Side-chain edits in a minibinder designed against a betaproteobacterial isomerase

The target was an isomerase from Betaproteobacteria, with the sequence: MLLDEMLKWYEAISPQNLHEIERFYSADAWFKDPFNEVNGAVDIRRIFAHMFETTQKPRFVMRDRVLQGEMVFITWDFVFGLQGKAYSVHGASHLKLNAQGQVCYHRDYWDAAEELFQKLPVIGMPIRWLRRQFALKDLR

The starting binder had the sequence: SEEEREERARFLRELLSEAEEQSREMEPVFAQLLRSARRSGNEDAVRKVIRIARTFADFERNSTKILIELLKQQ

Structure prediction before any mutation:
Amino acid sequence: MLLDEMLKWYEAISPQNLHEIERFYSADAWFKDPFNEVNGAVDIRRIFAHMFETTQKPRFVMRDRVLQGEMVFITWDFVFGLQGKAYSVHGASHLKLNAQGQVCYHRDYWDAAEELFQKLPVIGMPIRWLRRQFALKDLR
Amino acid sequence: SEEEREERARFLRELLSEAEEQSREMEPVFAQLLRSARRSGNEDAVRKVIRIARTFADFERNSTKILIELLKQQ
């Protein structure tokens, strides 16, 4: 039930509804993606706020879902623009729910090699710039 | 610059390490999920588990291939 609300929220995610992260995630939730590893719903919210600051029209399209016990696996497309170019990253998430139905463990996996790294000139791309687009802790 | 090249190489090696970790962590999980789905007799559940497991395996294979090639270009 709470999971279904969260997935609908992800598909309608915007700067105005980011506060819902603190309802869907436990206060101490662990989150990891290719660019970030944080603890706490507050920092997870900041990761998504940063996404809206650095990418153009970011959105998620949910695909497959398997729920078994408290484990959830989902696949999705992350669609966004960077510097006027459109990207679509196929990804997946491994989630674990606590007894209250909140996400306490969230690990994202990106097939970035297929869509992002093959299309970007990684040799000429400063890693600090790439991290600034997606990484919270590399904003220095 | 050499500093940027070193940072890029470190980032690429970190991503490669994460792809290998993913493979080790998820293999037994998907094996268990698949056994459970097969016992249920739910063919849709079996197909979904296989599709997701393939997606995770493809992520590891694609990431390893591309990241190794990018590291060679350093």

All structures and outcomes described here were predicted by computation, and binding was never measured.

The first candidate carried the binder edit E14→D and ranked level with the parent sequence. E14, on the binder's first helix, had formed a salt bridge with target R131, whereas the shorter aspartate found no lasting partner. The bridge therefore seemed dispensable, although E14 was retained.

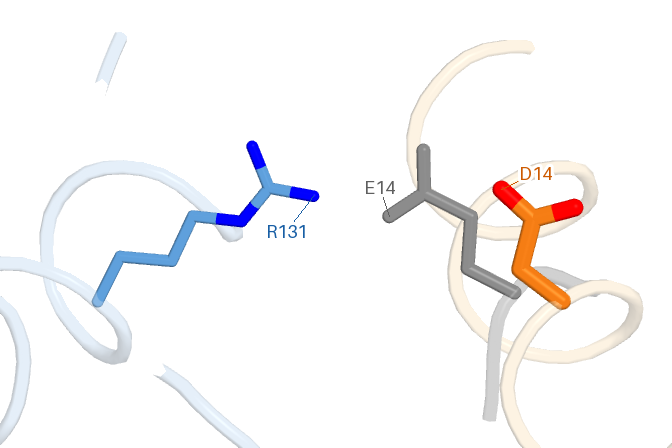
E14→D beside target R131, with the old side chain in gray, the new one in orange and the target in blue. Dashes in these pictures mark polar contacts in a single prediction; the text counts only contacts that most of the models share.

K48→Q, on the second helix, left the ranking essentially unchanged and was not kept. Both lysine and glutamine only grazed target R65 and V66, so the positive charge probably mattered little in this pose.

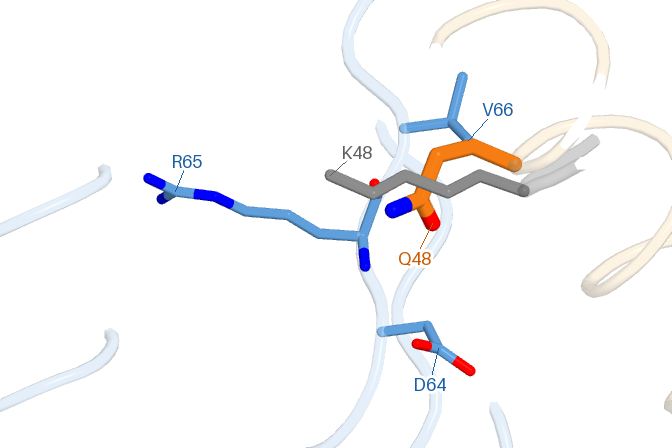
K48→Q with target D64, R65 and V66.

The candidate combining Q32→E and F59→R ranked far better and became the parent sequence. On the first helix, E32 rested against target M71, where glutamine had made no stable contact. On the second, F59 had lain across target H90, G91, A92, Y109 and D111; arginine stayed against H90 and formed a salt bridge with target E114. Elsewhere, binder Q22 gained a hydrogen bond to the backbone of target W110. A cation plausibly suited this acidic neighborhood better than an aromatic ring, but neither edit was tested alone.

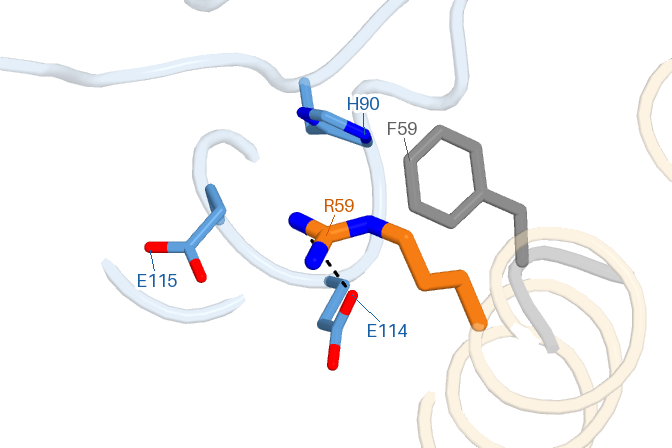
F59→R with target H90, E114 and E115, the old binder superimposed on the new pose.

With N42→W, in the loop between the helices, the candidate ranked far worse and was discarded. Asparagine had hydrogen-bonded to target Q68. The variant could not be placed reliably on the target, so the cause remained uncertain, though the bulky indole may have disrupted that bond or the turn itself.

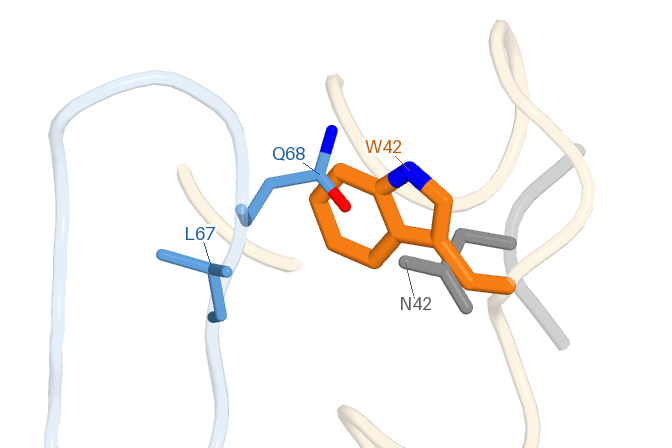
N42→W near target L67 and Q68, the variant overlaid on the earlier design's pose.

I52→V ranked worse, and isoleucine stayed. From the second helix it had touched target D64, F73 and T75. Valine, one carbon smaller, exchanged T75 for target V66, while binder V29 and L33 lost contact with target F73 and binder M26 gained it. The larger side chain may have supported the fit of both helices around that ring.

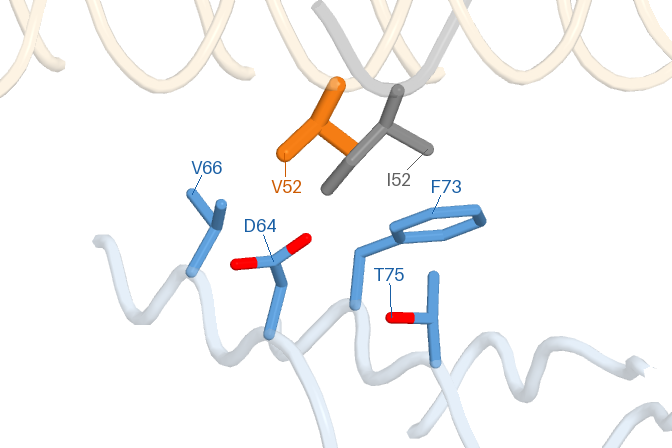
I52→V among target D64, V66, F73 and T75.

S40→N, at the end of the first helix, ranked better and was carried forward in the parent sequence. Both residues hydrogen-bonded to target Q68, but with asparagine the backbone of binder A37 did so too. Farther away, binder E21 gained a salt bridge with target K32, and binder E25 a hydrogen bond to target Y109. The longer amide may have let the helix settle more favorably along the target's strands.

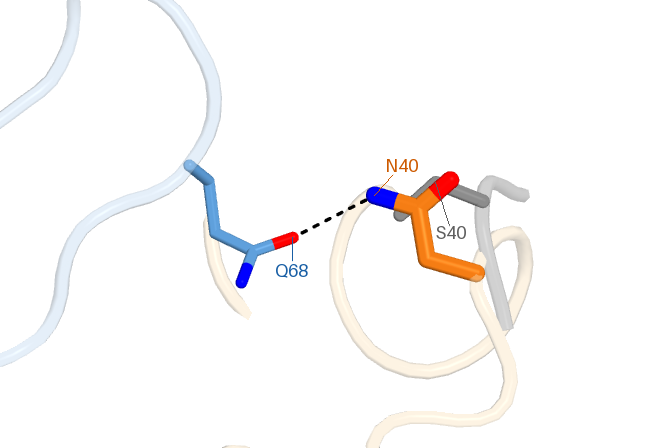
S40→N beside target Q68.

The candidate bearing R39→A ranked about the same as the parent sequence and was not adopted. Neither residue at this first-helix position engaged the target consistently, which probably explained the tolerance.

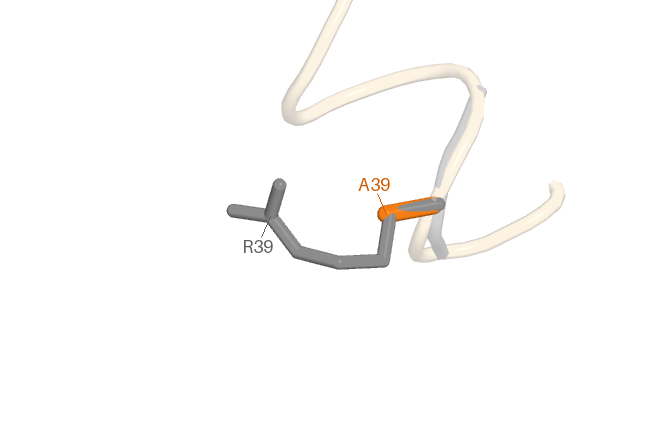
R39→A, with no target residue near enough to be drawn.

E18→Q made no appreciable difference to the ranking, and glutamate remained. On the first helix, E18 had lain against target P34 and paired with target R107. Glutamine gave up the salt bridge but stayed on P34 and hydrogen-bonded to its backbone, perhaps an even exchange.

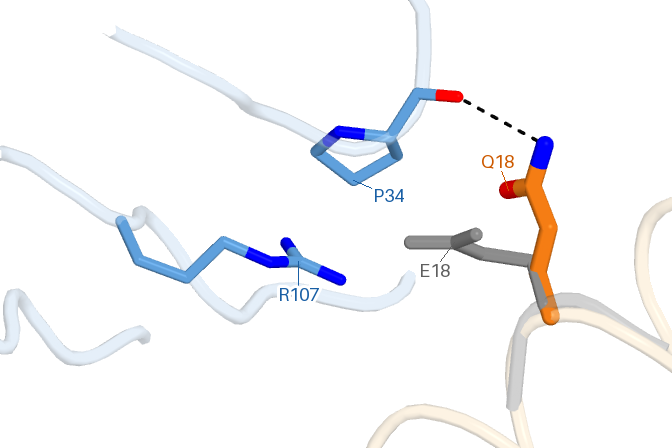
E18→Q with target P34 and R107.

Together, A19→Y and D58→E ranked worse and were dropped. Neither original residue had a persistent target contact, nor did E58 on the second helix. Y19 reached from the first helix to target D111, while binder E18 lost target P34 and binder E21 its bridge to target K32. The large ring may have displaced the helix, although its effect was not isolated.

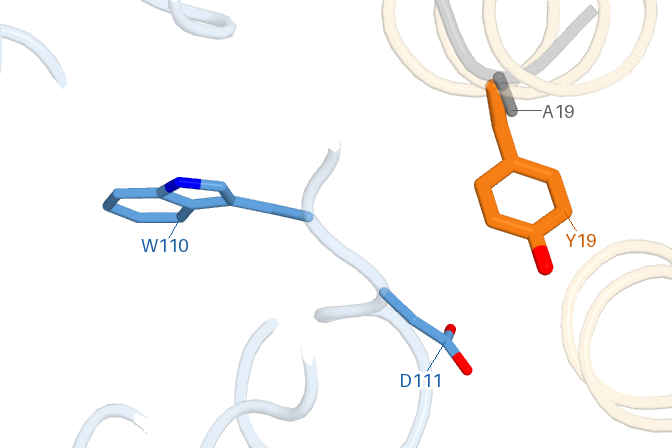
A19→Y beside target W110 and D111.

S63→K, on the second helix, ranked worse and was set aside. Serine had hydrogen-bonded to target D111; lysine formed a salt bridge there and also touched target A113. However, binder E18 parted from target P34 and R107, and binder R8 from target V122. Accommodating the long side chain apparently cost more than the charge pair returned.

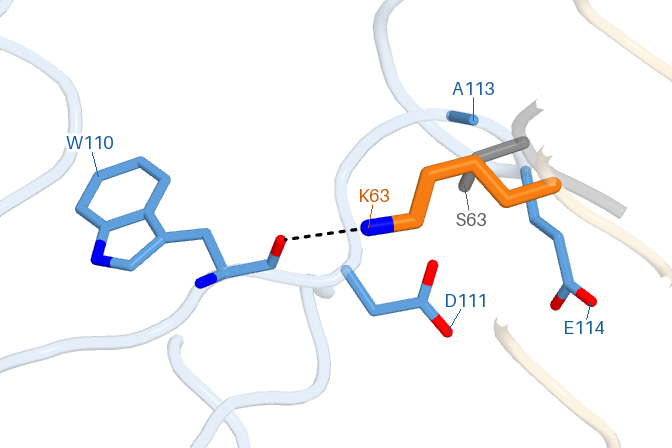
S63→K with target W110, D111, A113 and E114.

The K48→Y candidate ranked far worse, so lysine was kept. In the current parent sequence, K48 lay along target D64 and V66 and hydrogen-bonded to the backbone of target R65. Tyrosine preserved the packing but bonded to D64 instead, and distant binder R8 lost its packing against target V122 and I123. Since glutamine had been tolerated in the starting design, the rigid ring seemed a likelier cause than the loss of charge.

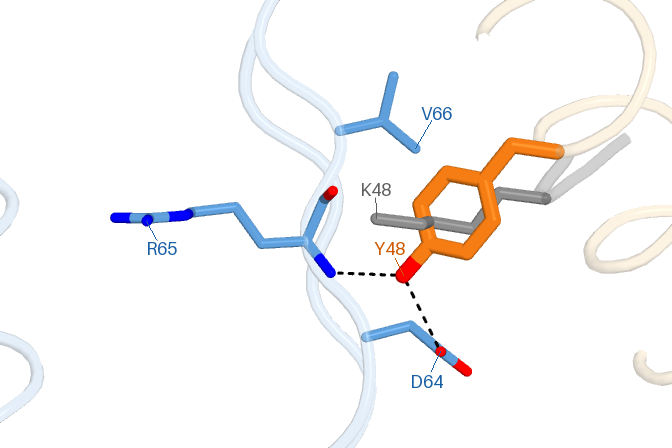
K48→Y against target D64, R65 and V66.

Pairing M26→I with F56→E gave a candidate that ranked worse and was not retained. On the first helix, isoleucine touched target Y109 as methionine had. On the second, F56 had covered target H90, G91 and A92, whereas glutamate reached only H90, to which it hydrogen-bonded. A carboxylate was probably a poor substitute for a flat ring on this strand, though M26→I may also have contributed.

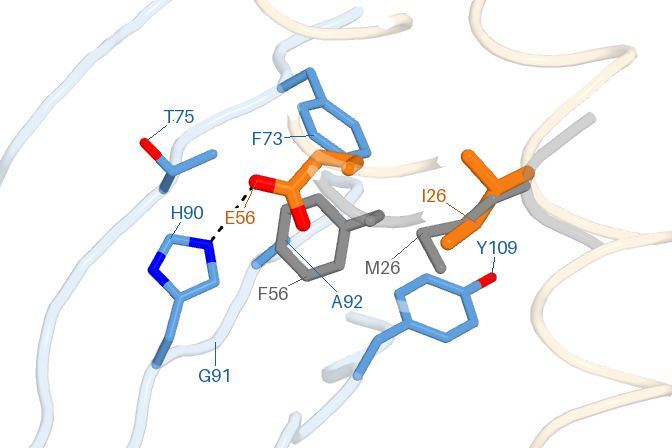
F56→E and M26→I with target F73, T75, H90, G91, A92 and Y109.

A19→Y combined with K48→L ranked far worse, leaving the parent sequence unchanged. Unlike alanine, Y19 hydrogen-bonded to the backbone of target W110 and A112. Leucine still lay against target D64 and V66, but its side chain could not donate a hydrogen bond to target R65. Binder E18 and E21 again lost target P34 and K32, respectively. Either edit, or both, could have been responsible.

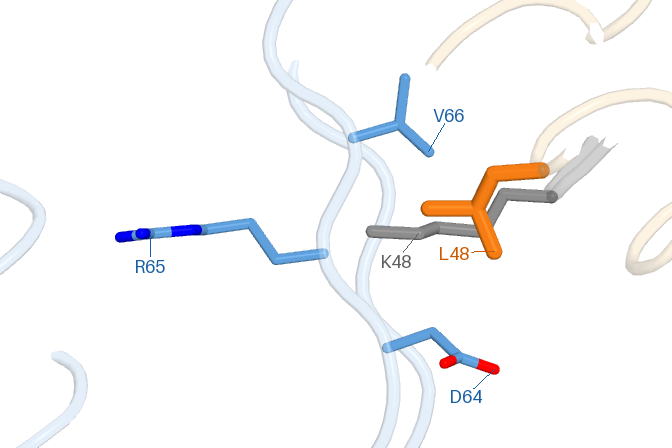
K48→L with target D64, R65 and V66.

With A19→Y and E60→M, the candidate ranked far worse and was rejected. Position 60, on the second helix, held no regular contact before or after. Y19 bonded to the backbone of target W110, while binder R8 lost its packing against target V122 and I123, and binder F11 left target L130. Every candidate containing Y19 had ranked below its parent sequence, which suggested, without proving, a preference for a small residue there.

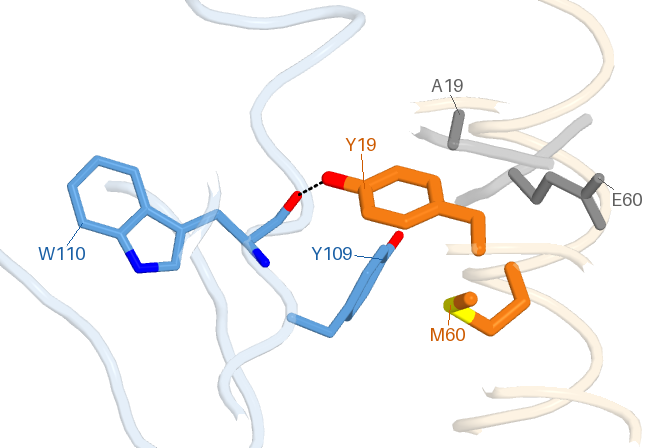
A19→Y and E60→M with target Y109 and W110.

L70→M ranked on a par with the parent sequence and was not taken up. Leucine, late in the second helix, had rested on target F117; methionine only brushed F117 and target V122, and binder L67 also lost F117. This edge of the interface appeared to tolerate looser packing.

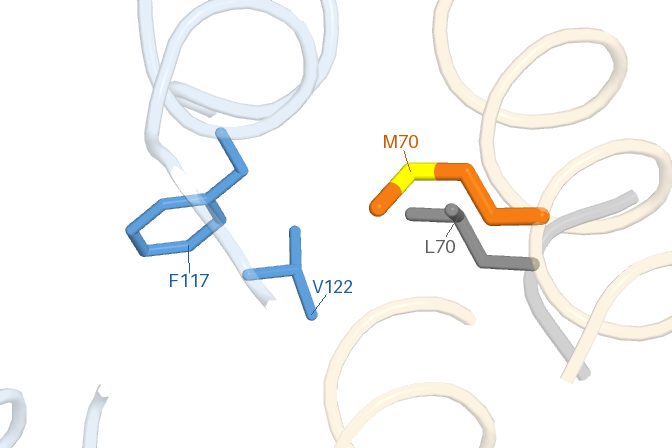
L70→M near target F117 and V122.

The candidate joining E18→W with I52→K ranked far worse, and neither edit was kept. In the parent sequence, binder E18 had touched target P34 and formed a salt bridge with target R107, while binder I52 had sat against target D64, F73 and T75. The variant's placement on the target was too uncertain for its contacts to explain the result. A charge at the largely nonpolar site around F73, a bulky indole beside P34, or both may have upset the fit.

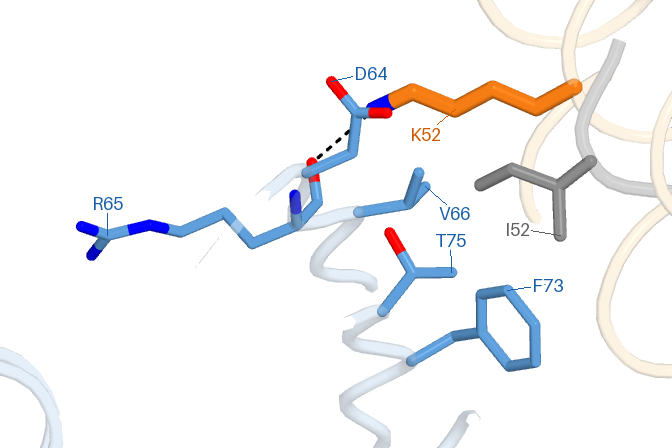
I52→K with target D64, R65, V66, F73 and T75.

The best design overall carried Q32→E, S40→N and F59→R, ranked far better than the start, and had a confidently predicted interface. Its sequence was: SEEEREERARFLRELLSEAEEQSREMEPVFAELLRSARRNGNEDAVRKVIRIARTFADRERNSTKILIELLKQQ

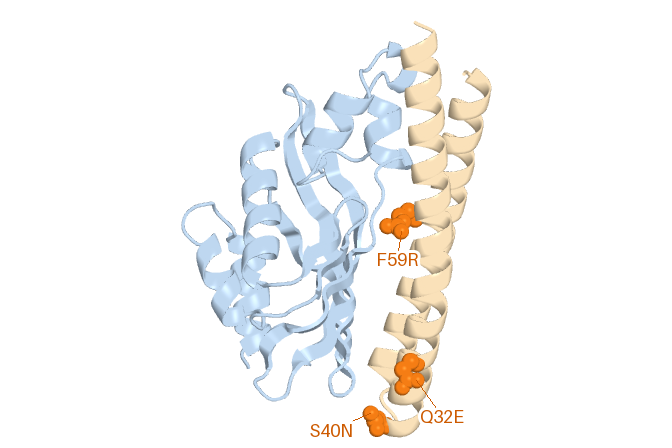
The final complex, with the target in pale blue, the binder in pale orange and the side chains changed by Q32→E, S40→N and F59→R as orange spheres.

Overall, the predictions favored a binder that covered two regions of the target with mostly nonpolar side chains. On the target's strands, binder V29, F30, L33 and I52 surrounded target F73, binder M26 met target Y109, and the aromatic binder F56 covered target H90 to A92. On the target's helices, binder R8 and F11 lay against the stretch from V122 to R131, while binder L15, L67 and L70 met target F117.

Around these regions, the favored side chains were polar. Binder S36 and N40 supplied hydrogen bonds to target Q68, the small binder S63 to target D111, and the flexible binder K48 to the backbone of target R65. Glutamates on the first helix faced target K32, R107 and R131, although the bridges from binder E14 and E18 were individually dispensable. Binder E32 and R59 were favored as a pair; in the final model R59 rested on target W110 without its earlier salt bridge, so that bridge could not be considered a requirement.

The predictions disfavored large aromatic residues at binder positions 42 and 48, lysine at 63 and valine at 52, along with combinations placing tryptophan at 18, tyrosine at 19 or a charge at 52 or 56. A new local hydrogen bond or salt bridge generally brought no advantage when the surrounding packing was lost.